Interviewer: The target is a DUF3297 family protein from an unclassified Variovorax, possibly just one domain of it: MNDSTTRPDLPDHLSIDPRSAHHVAAVFEHDIGIRFNGKDRADVEEYCVSEGWIKVPAGKTLDRKGKPLMLKLKGKVEAFYR

The starting nanobody, numbered sequentially like the target, is: QVQLVESGGGLVQAGGSLRLSCAASGYTFSRYGMGWFRQAPGKEREGVAAMYAGGSKTLYADSVKGRFTISRDKGKNTVYLQMDSLKPEDTATYYCAAPRSLLAGSLYAHWGQGTQVTVSS

Folding the sequences together gives this model.
């Protein structure tokens, strides 16, 4: 059980999509940062640290639901609270 | 305590322009992204434009590309939607929306009340 002064650990695999099995709502009460290959990214919507990838918007187009196509990039992933 | 307030809507003839503004309190656009949506009566709400945190990545629905531009004011906590070459099919209530977290680029938790845009032929 989480106490009121401790943020939950960031999971190995996290998605912003509430329908994903990898969605953990509690962590989104805090600001999450991602570094990919040592550089900050502000466009990450899903990551997996152990498998070494992130998902980011591909191109500059939104669908009618306001969702972009996603691109999976492989590399070194670090997730942290800001 | 996050509040988003849209303004700048109105009546304009086809081919005209409007600039919408989204002012925030309790929220910092320079650290977070946002999105613009629109909804016409009897239709589903649809995505129009989005800006990710840091402001360098912007995305648009195909129907508005080349006509609409999303931007932000670094000195004011305000985001804009410049709408040029307006068409009657752009008539809708326009909403700004904001994510809860830096990671949640396209997941919107906060919504404004909307501003009406009417484009006459």
């Amino acid at each position: 059980m989480n106490d009121s002064t401790t943020r939950p650990d960031l999971p190995d695999h996290l998605s912003i999509d509430p329908r994903s099995a990898h969605h953990v709502a509690a962590v989104f009460e805090h600001d999450i940062g991602i570094r990919f290959n040592g550089k900050d990214r502000a466009d990450v919507e899903e990551y997996c640290v152990s498998e070494g990838w992130i998902k980011v918007p591909a191109g500059k187009t939104l669908d009618r639901k306001g969702k972009p196509l996603m691109l999976k990039l492989k590399g070194k992933v670090e997730a942290f609270y800001r | 305590q996050v509040q988003l307030v849209e303004s700048g809507g109105g009546l304009v003839q086809a081919g005209g322009s409007l600039r919408l503004s989204c002012a925030a309190s309790g929220y910092t656009f320079s650290r977070y992204g946002m999105g613009w949506f629109r909804q016409a009566p009897g239709k589903e709400r649809e995505g129009v434009a989005a800006m990710y945190a840091g402001g360098s990545k912007t995305l648009y629905a195909d129907s508005v590309k080349g006509r609409f531009t999303i931007s932000r004011d670094k000195g004011k906590n305000t985001v804009y939607l410049q709408m040029d070459s307006l068409k009657p099919e752009d008539t809708a209530t326009y909403y700004c929306a904001a994510p809860r977290s830096l990671l949640a680029g396209s997941l919107y938790a906060h919504w404004g009340q909307g501003t009406q845009v009417t484009v006459s032929s």

Designer: Every structure and change in binding here is predicted, not measured.

Interviewer: What happens with L59N in CDR2 and L103F in CDR3?

Designer: This mutant underperforms badly in silico. Originally, the binder's Leu59 rests against the target's Lys60, Leu62 and Pro68, while its Leu103 sits among the target's Leu14, Phe28, Ile32, Ile34, Val44 and Tyr47. Polar asparagine or a rigid ring could disturb that packing, but the mutant has no reliable pose, and neither replacement can be singled out.

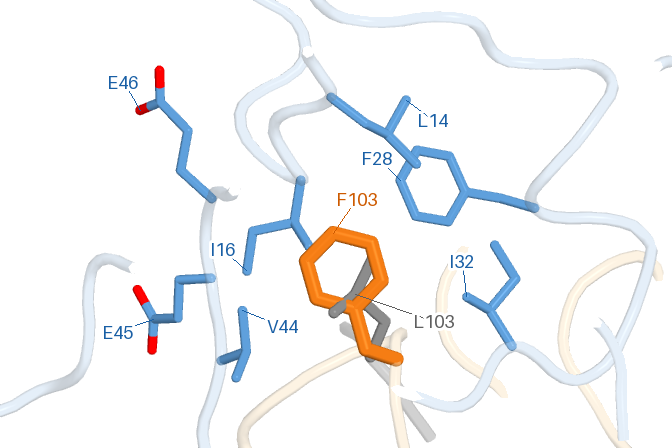
L103F near the target's Leu14, Phe28 and Ile32, with the old side chain gray, the new one orange and target residues blue. The close-ups each come from a single predicted structure, whose polar contacts are dashed; the text goes by what most predictions agree on, which may be fewer bonds.

Interviewer: What about Y32D in CDR1 with T58W in CDR2?

Designer: Predicted binding is far weaker. The binder's Tyr32 packs against and hydrogen-bonds to the target's Asp31, which an aspartate might repel. Its Thr58 only grazes the target's Lys60, and tryptophan adds considerable bulk. With the mutant's placement uncertain, either could be responsible.

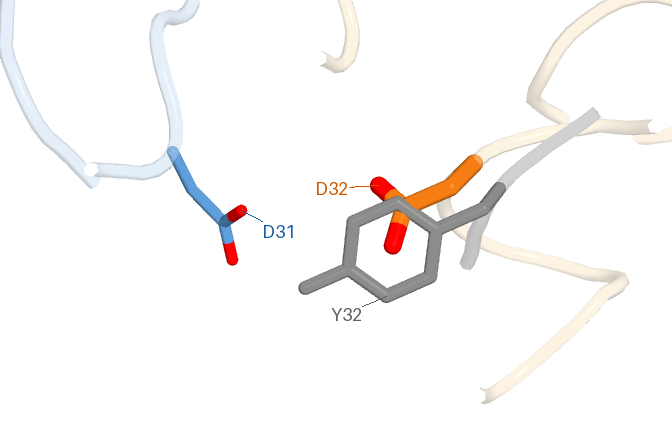
Y32D beside the target's Asp31, overlaid on the earlier design's pose.

Interviewer: And S106T alone, in CDR3?

Designer: It is computed to be strongly unfavorable. The binder's Ser106 hydrogen-bonds to the target's Glu45 through both backbone and side chain. Threonine keeps the hydroxyl and adds a methyl, but no dependable pose emerges to explain the loss.

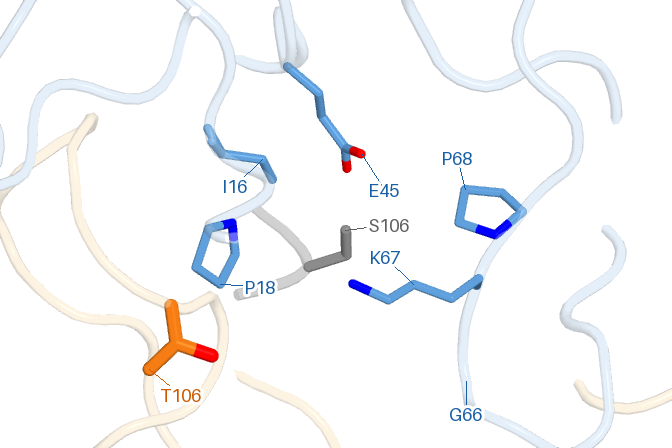
S106T near the target's Glu45 and Lys67, overlaid on the earlier design's pose.

Interviewer: How do L103N and L107Y fare together in CDR3?

Designer: They underperform by a wide margin in silico. Asparagine puts a polar amide where leucine fills the target's hydrophobic patch, and tyrosine enlarges a side chain that lies against the target's Ile16 and Pro18. Either might hurt, though the new contacts cannot be trusted.

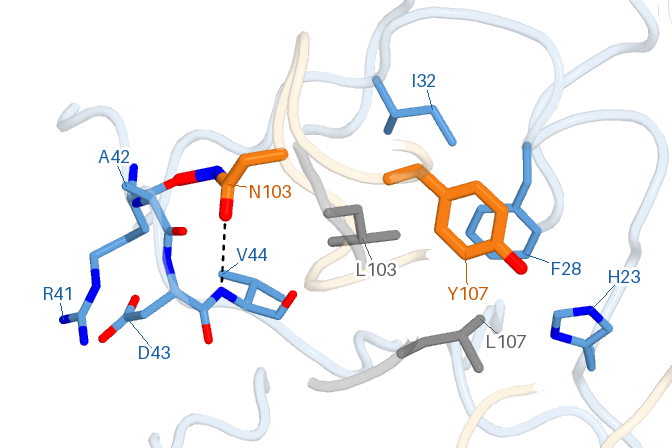
L103N and L107Y, shown with the target's His23, Phe28, Ile32 and Val44.

Interviewer: What do K57R in CDR2 and L103M do?

Designer: Predicted binding is stronger, and this mutant becomes the current lead. Like lysine, the binder's Arg57 forms a salt bridge with the target's Asp43 and packs against Pro57, despite the positive Arg41 nearby. It also adds a hydrogen bond to the Pro57 backbone. The binder's flexible Met103 keeps most of leucine's partners, giving up the target's Ile34 but reaching Ile16, Glu45 and Glu46. Either replacement, or both, could supply the gain.

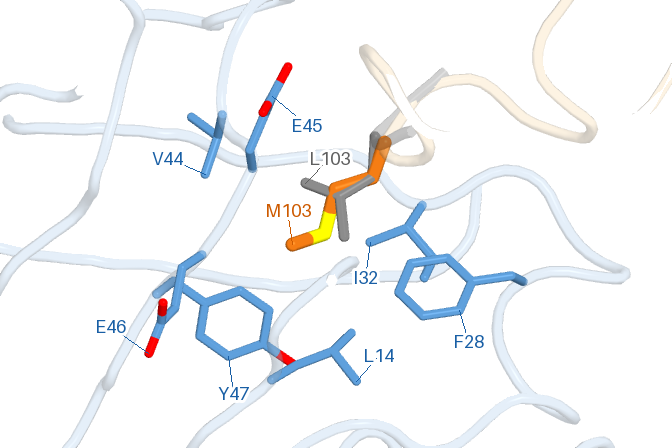
L103M among the target's Leu14, Phe28, Ile32, Val44 and Tyr47.

Interviewer: With those carried forward, what does L102G do in CDR3?

Designer: It underperforms the current lead in silico. The binder's Leu102 packs against the target's Asp31 and Arg82, whereas glycine offers just a backbone hydrogen bond to Asp31. New contacts nearby, including a backbone bond from the binder's Met103 to the target's Ile32, apparently cannot make up for the missing side chain.

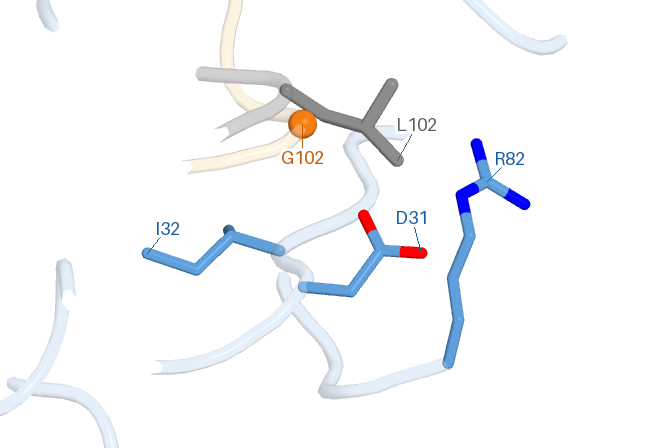
L102G beside the target's Asp31, Ile32 and Arg82.

Interviewer: What about R31N in CDR1 with Y52R in CDR2?

Designer: The pair is computed to be highly unfavorable. Neutral asparagine cannot keep the salt bridge from the binder's Arg31 to the target's Asp31. Arginine removes the binder's Tyr52 ring, which lies against the target's Asp43, Glu45 and Pro57 and hydrogen-bonds to Glu45. A positive charge might seem suited to those acids, but the pose is unresolved and the two effects cannot be separated.

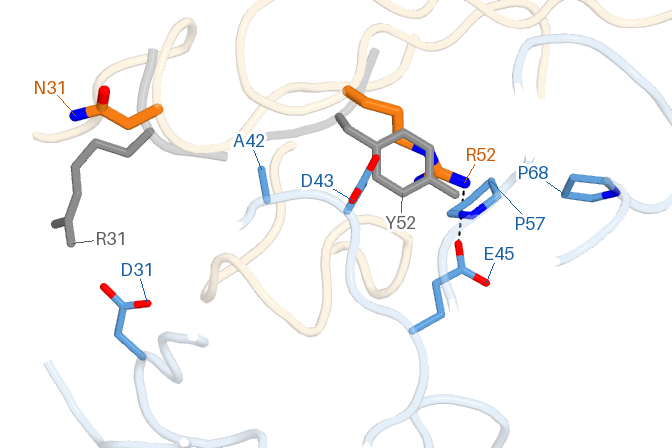
Y52R and R31N with the target's Asp31, Asp43, Glu45 and Pro57.

Interviewer: And S106T again, now alongside Arg57 and Met103?

Designer: Here it outperforms in silico and joins the current lead. Serine in this background hydrogen-bonds to the target's Glu45 and, through its backbone, to Lys67. Threonine keeps those bonds, adds another to Lys67 and packs against both residues. The binder's Met103 also picks up the target's Ile34. Since the same replacement is strongly unfavorable in the starting design, the earlier changes may position the loop to accommodate the methyl.

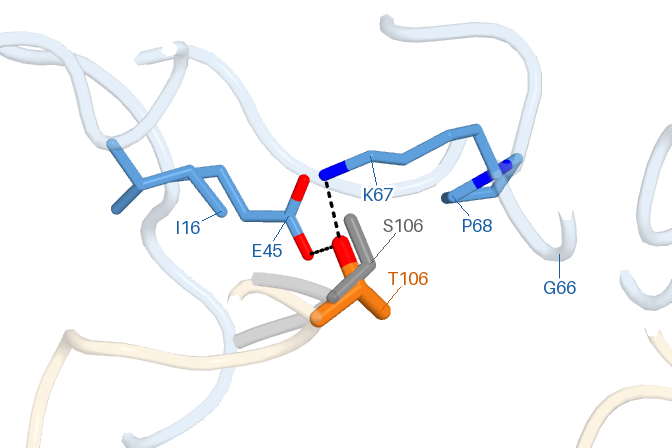
S106T with the target's Glu45, Lys67 and Pro68.

Interviewer: How does L59S compare with that design?

Designer: Its predicted binding is much weaker. Serine gains a hydrogen bond to the backbone of the target's Gly59 and still touches Lys60 and Leu62, but loses Pro68. The binder's Tyr52 also lets go of the target's Asp43 and Glu45. Leucine's bulk may therefore help hold CDR2 in place.

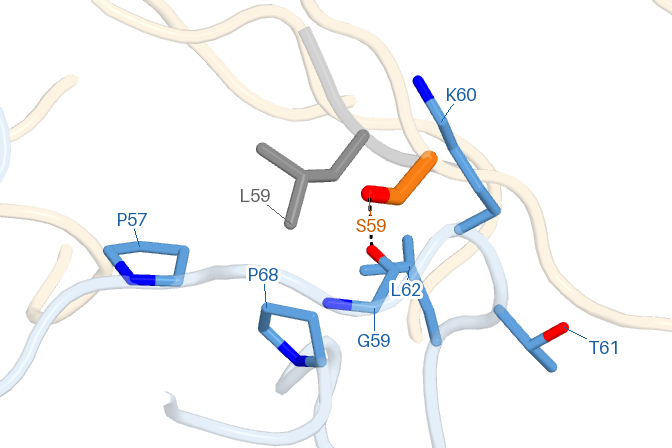
L59S near the target's Gly59, Lys60, Leu62 and Pro68.

Interviewer: What happens with M103Y?

Designer: This replacement is computed to be unfavorable. Tyrosine keeps most of methionine's packing and hydrogen-bonds to the target's backbone at Leu14, Glu45 and Glu46. However, the binder's Thr106 loses its backbone bond to Glu45. Perhaps the ring fits only by shifting the loop, or its hydroxyl is costly to bury.

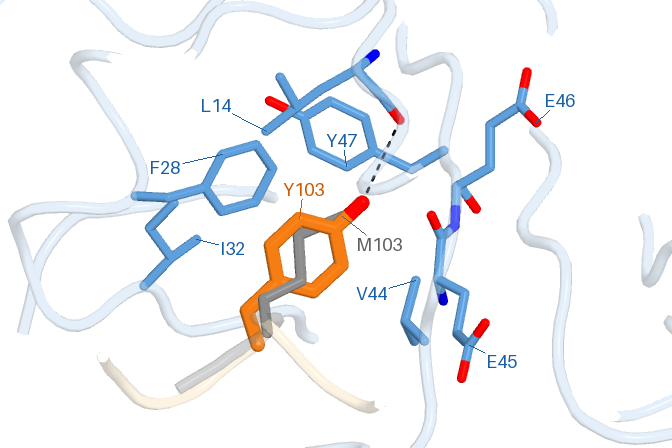
M103Y among the target's Leu14, Phe28, Glu45 and Glu46.

Interviewer: And A50V, in CDR2?

Designer: Predicted binding is markedly weaker. Valine touches the target's Leu62 just as alanine does, while the binder's Thr106 again loses its backbone bond to the target's Glu45. Crowding by the branched side chain is plausible, though the contacts hardly explain so large a drop.

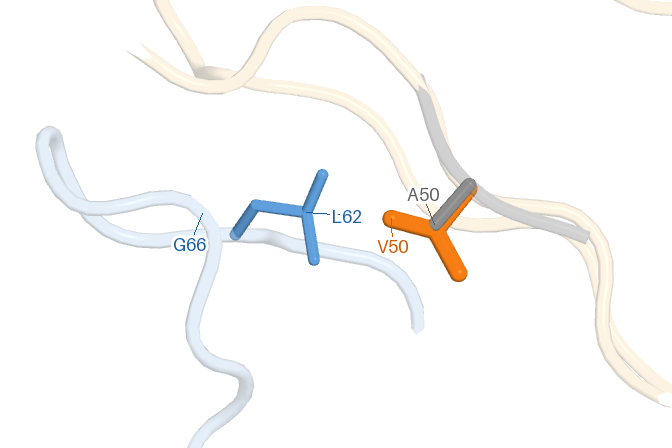
A50V beside the target's Leu62 and Gly66.

Interviewer: What does G105I do in CDR3?

Designer: It underperforms severely in silico. The binder's Gly105 only brushes the target's Ile16 and Glu45, and the isoleucine mutant cannot be placed with confidence. There may be no room for so large a side chain, or the loop may need glycine's backbone freedom.

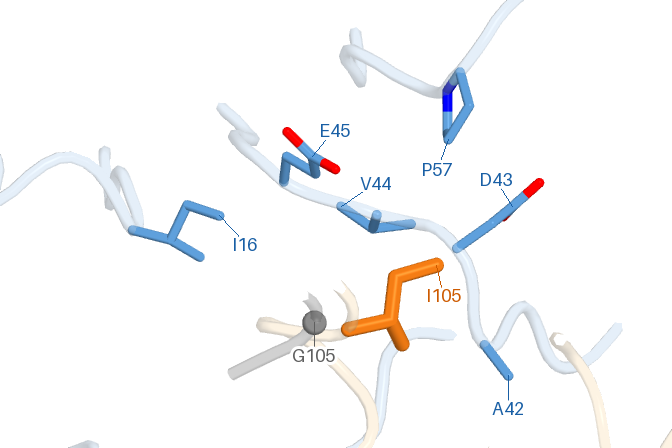
G105I near the target's Ile16, Val44 and Glu45.

Interviewer: How about A50M with M103K?

Designer: Together they are computed to be very unfavorable. The binder's Met50 keeps alanine's contact with the target's Leu62. Its Lys103 leaves the hydrophobic patch and lies by the target's Ala42 and similarly charged Arg82, while CDR3 loses contacts with the target's Glu29 and His30. The cost of burying a charge could explain that shift, but the larger residue at 50 may contribute too.

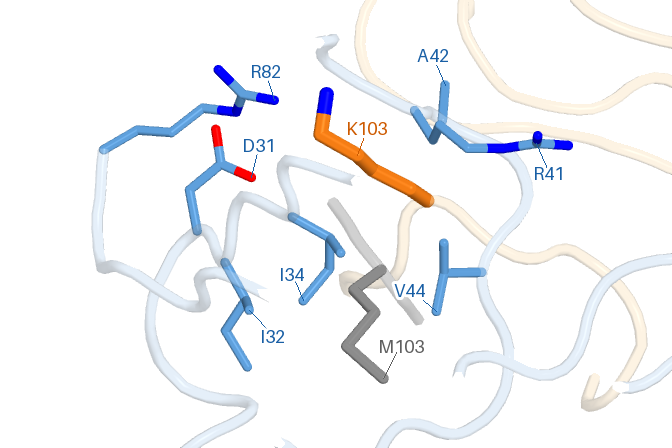
M103K with the target's Ile32, Ala42 and Arg82.

Interviewer: And A53G in CDR2 combined with L102G?

Designer: Predicted binding comes out far weaker. The binder's Ala53 scarcely meets the target's Ala42, and glycine there makes no lasting contact. Its Gly102 trades leucine's contacts with the target's Asp31 and Arg82 for a backbone bond to Ile32. The binder also loses its Arg31 salt bridge and Tyr52 hydrogen bond. The glycines may loosen both loops, although L102G is already unfavorable alone in an earlier background.

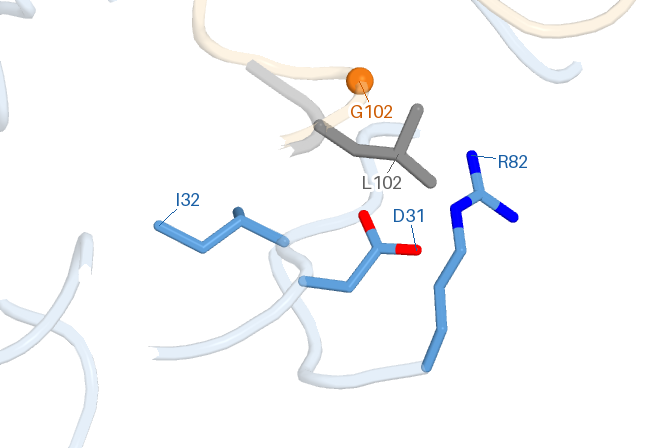
L102G near the target's Asp31, Ile32 and Arg82.

Interviewer: What comes of R57W?

Designer: The mutant underperforms heavily in silico. Tryptophan finds no stable partner, giving up arginine's salt bridge with the target's Asp43 and its contacts with Pro57. Farther away, the binder's Tyr32 loses the target's Asp31. This suggests that the long, positive side chain helps anchor the wider interface.

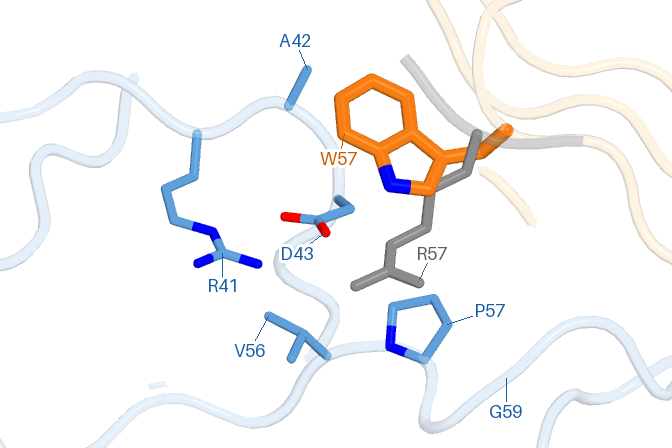
R57W near the target's Arg41, Asp43 and Pro57.

Interviewer: What about L59F with L102F?

Designer: That combination is computed to be strongly unfavorable. Both rings keep the leucines' packing partners, with the binder's Phe59 adding the target's Pro57 and Gly59, and its Phe102 adding Ala42. Position 102 does lose a backbone bond to the target's Asp31, but the contacts do not account for the size of the decline. Touching more residues need not mean fitting better.

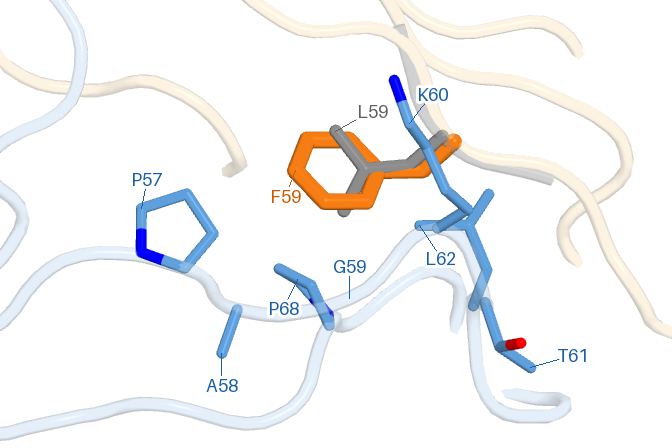
L59F among the target's Pro57, Gly59, Lys60, Leu62 and Pro68.

Interviewer: And R31K?

Designer: Predicted binding is essentially unchanged. Lysine preserves the salt bridge with the target's Asp31, so either positive side chain seems to serve. The current lead keeps arginine.

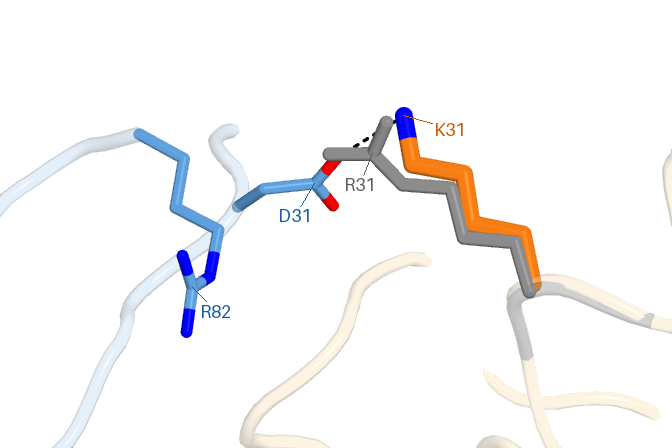
R31K beside the target's Asp31 and Arg82.

Interviewer: Which design comes out best overall?

Designer: The one carrying K57R, L103M and S106T. Its predicted binding is far stronger than the starting design's, and its interface is modelled with confidence.

Its sequence is: QVQLVESGGGLVQAGGSLRLSCAASGYTFSRYGMGWFRQAPGKEREGVAAMYAGGSRTLYADSVKGRFTISRDKGKNTVYLQMDSLKPEDTATYYCAAPRSLMAGTLYAHWGQGTQVTVSS

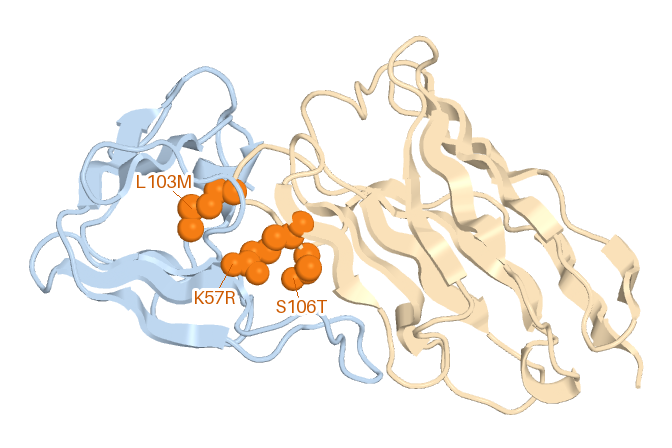
The final complex, with the target pale blue, the binder pale orange and the side chains that differ from the start as orange spheres.

Interviewer: What does this target want from a binder?

Designer: In CDR3, the predictions favor a flexible hydrophobic side chain at 103, such as methionine, for the target's patch around Leu14, Phe28, Ile32 and Tyr47. They favor leucine at 102, glycine at 105 and a small hydroxyl side chain at 106 for the target's Glu45 and Lys67, with threonine preferred only alongside Arg57 and Met103.

In CDR2, they favor a positive residue at 57 for the target's Asp43, leucine at 59 against its Leu62 and Pro68, and a small alanine at 50. In CDR1, arginine or lysine at 31 suits the target's Asp31. The binder's Tyr32, Tyr52 and Leu107 also carry the interface, though they are only ever replaced in pairs. Its Arg100 salt bridge to the target's Glu29 and its framework backbone bonds to the target's Lys60, Leu62 and Arg64 are present but untested.

The predictions argue against added bulk at 50 or 105, trimming the leucines at 59 or 102, and tryptophan at 57. They also disfavor tyrosine at 103 and, less certainly, phenylalanine, asparagine or lysine there. New hydrogen bonds appear most useful when the existing packing and neighboring bonds survive.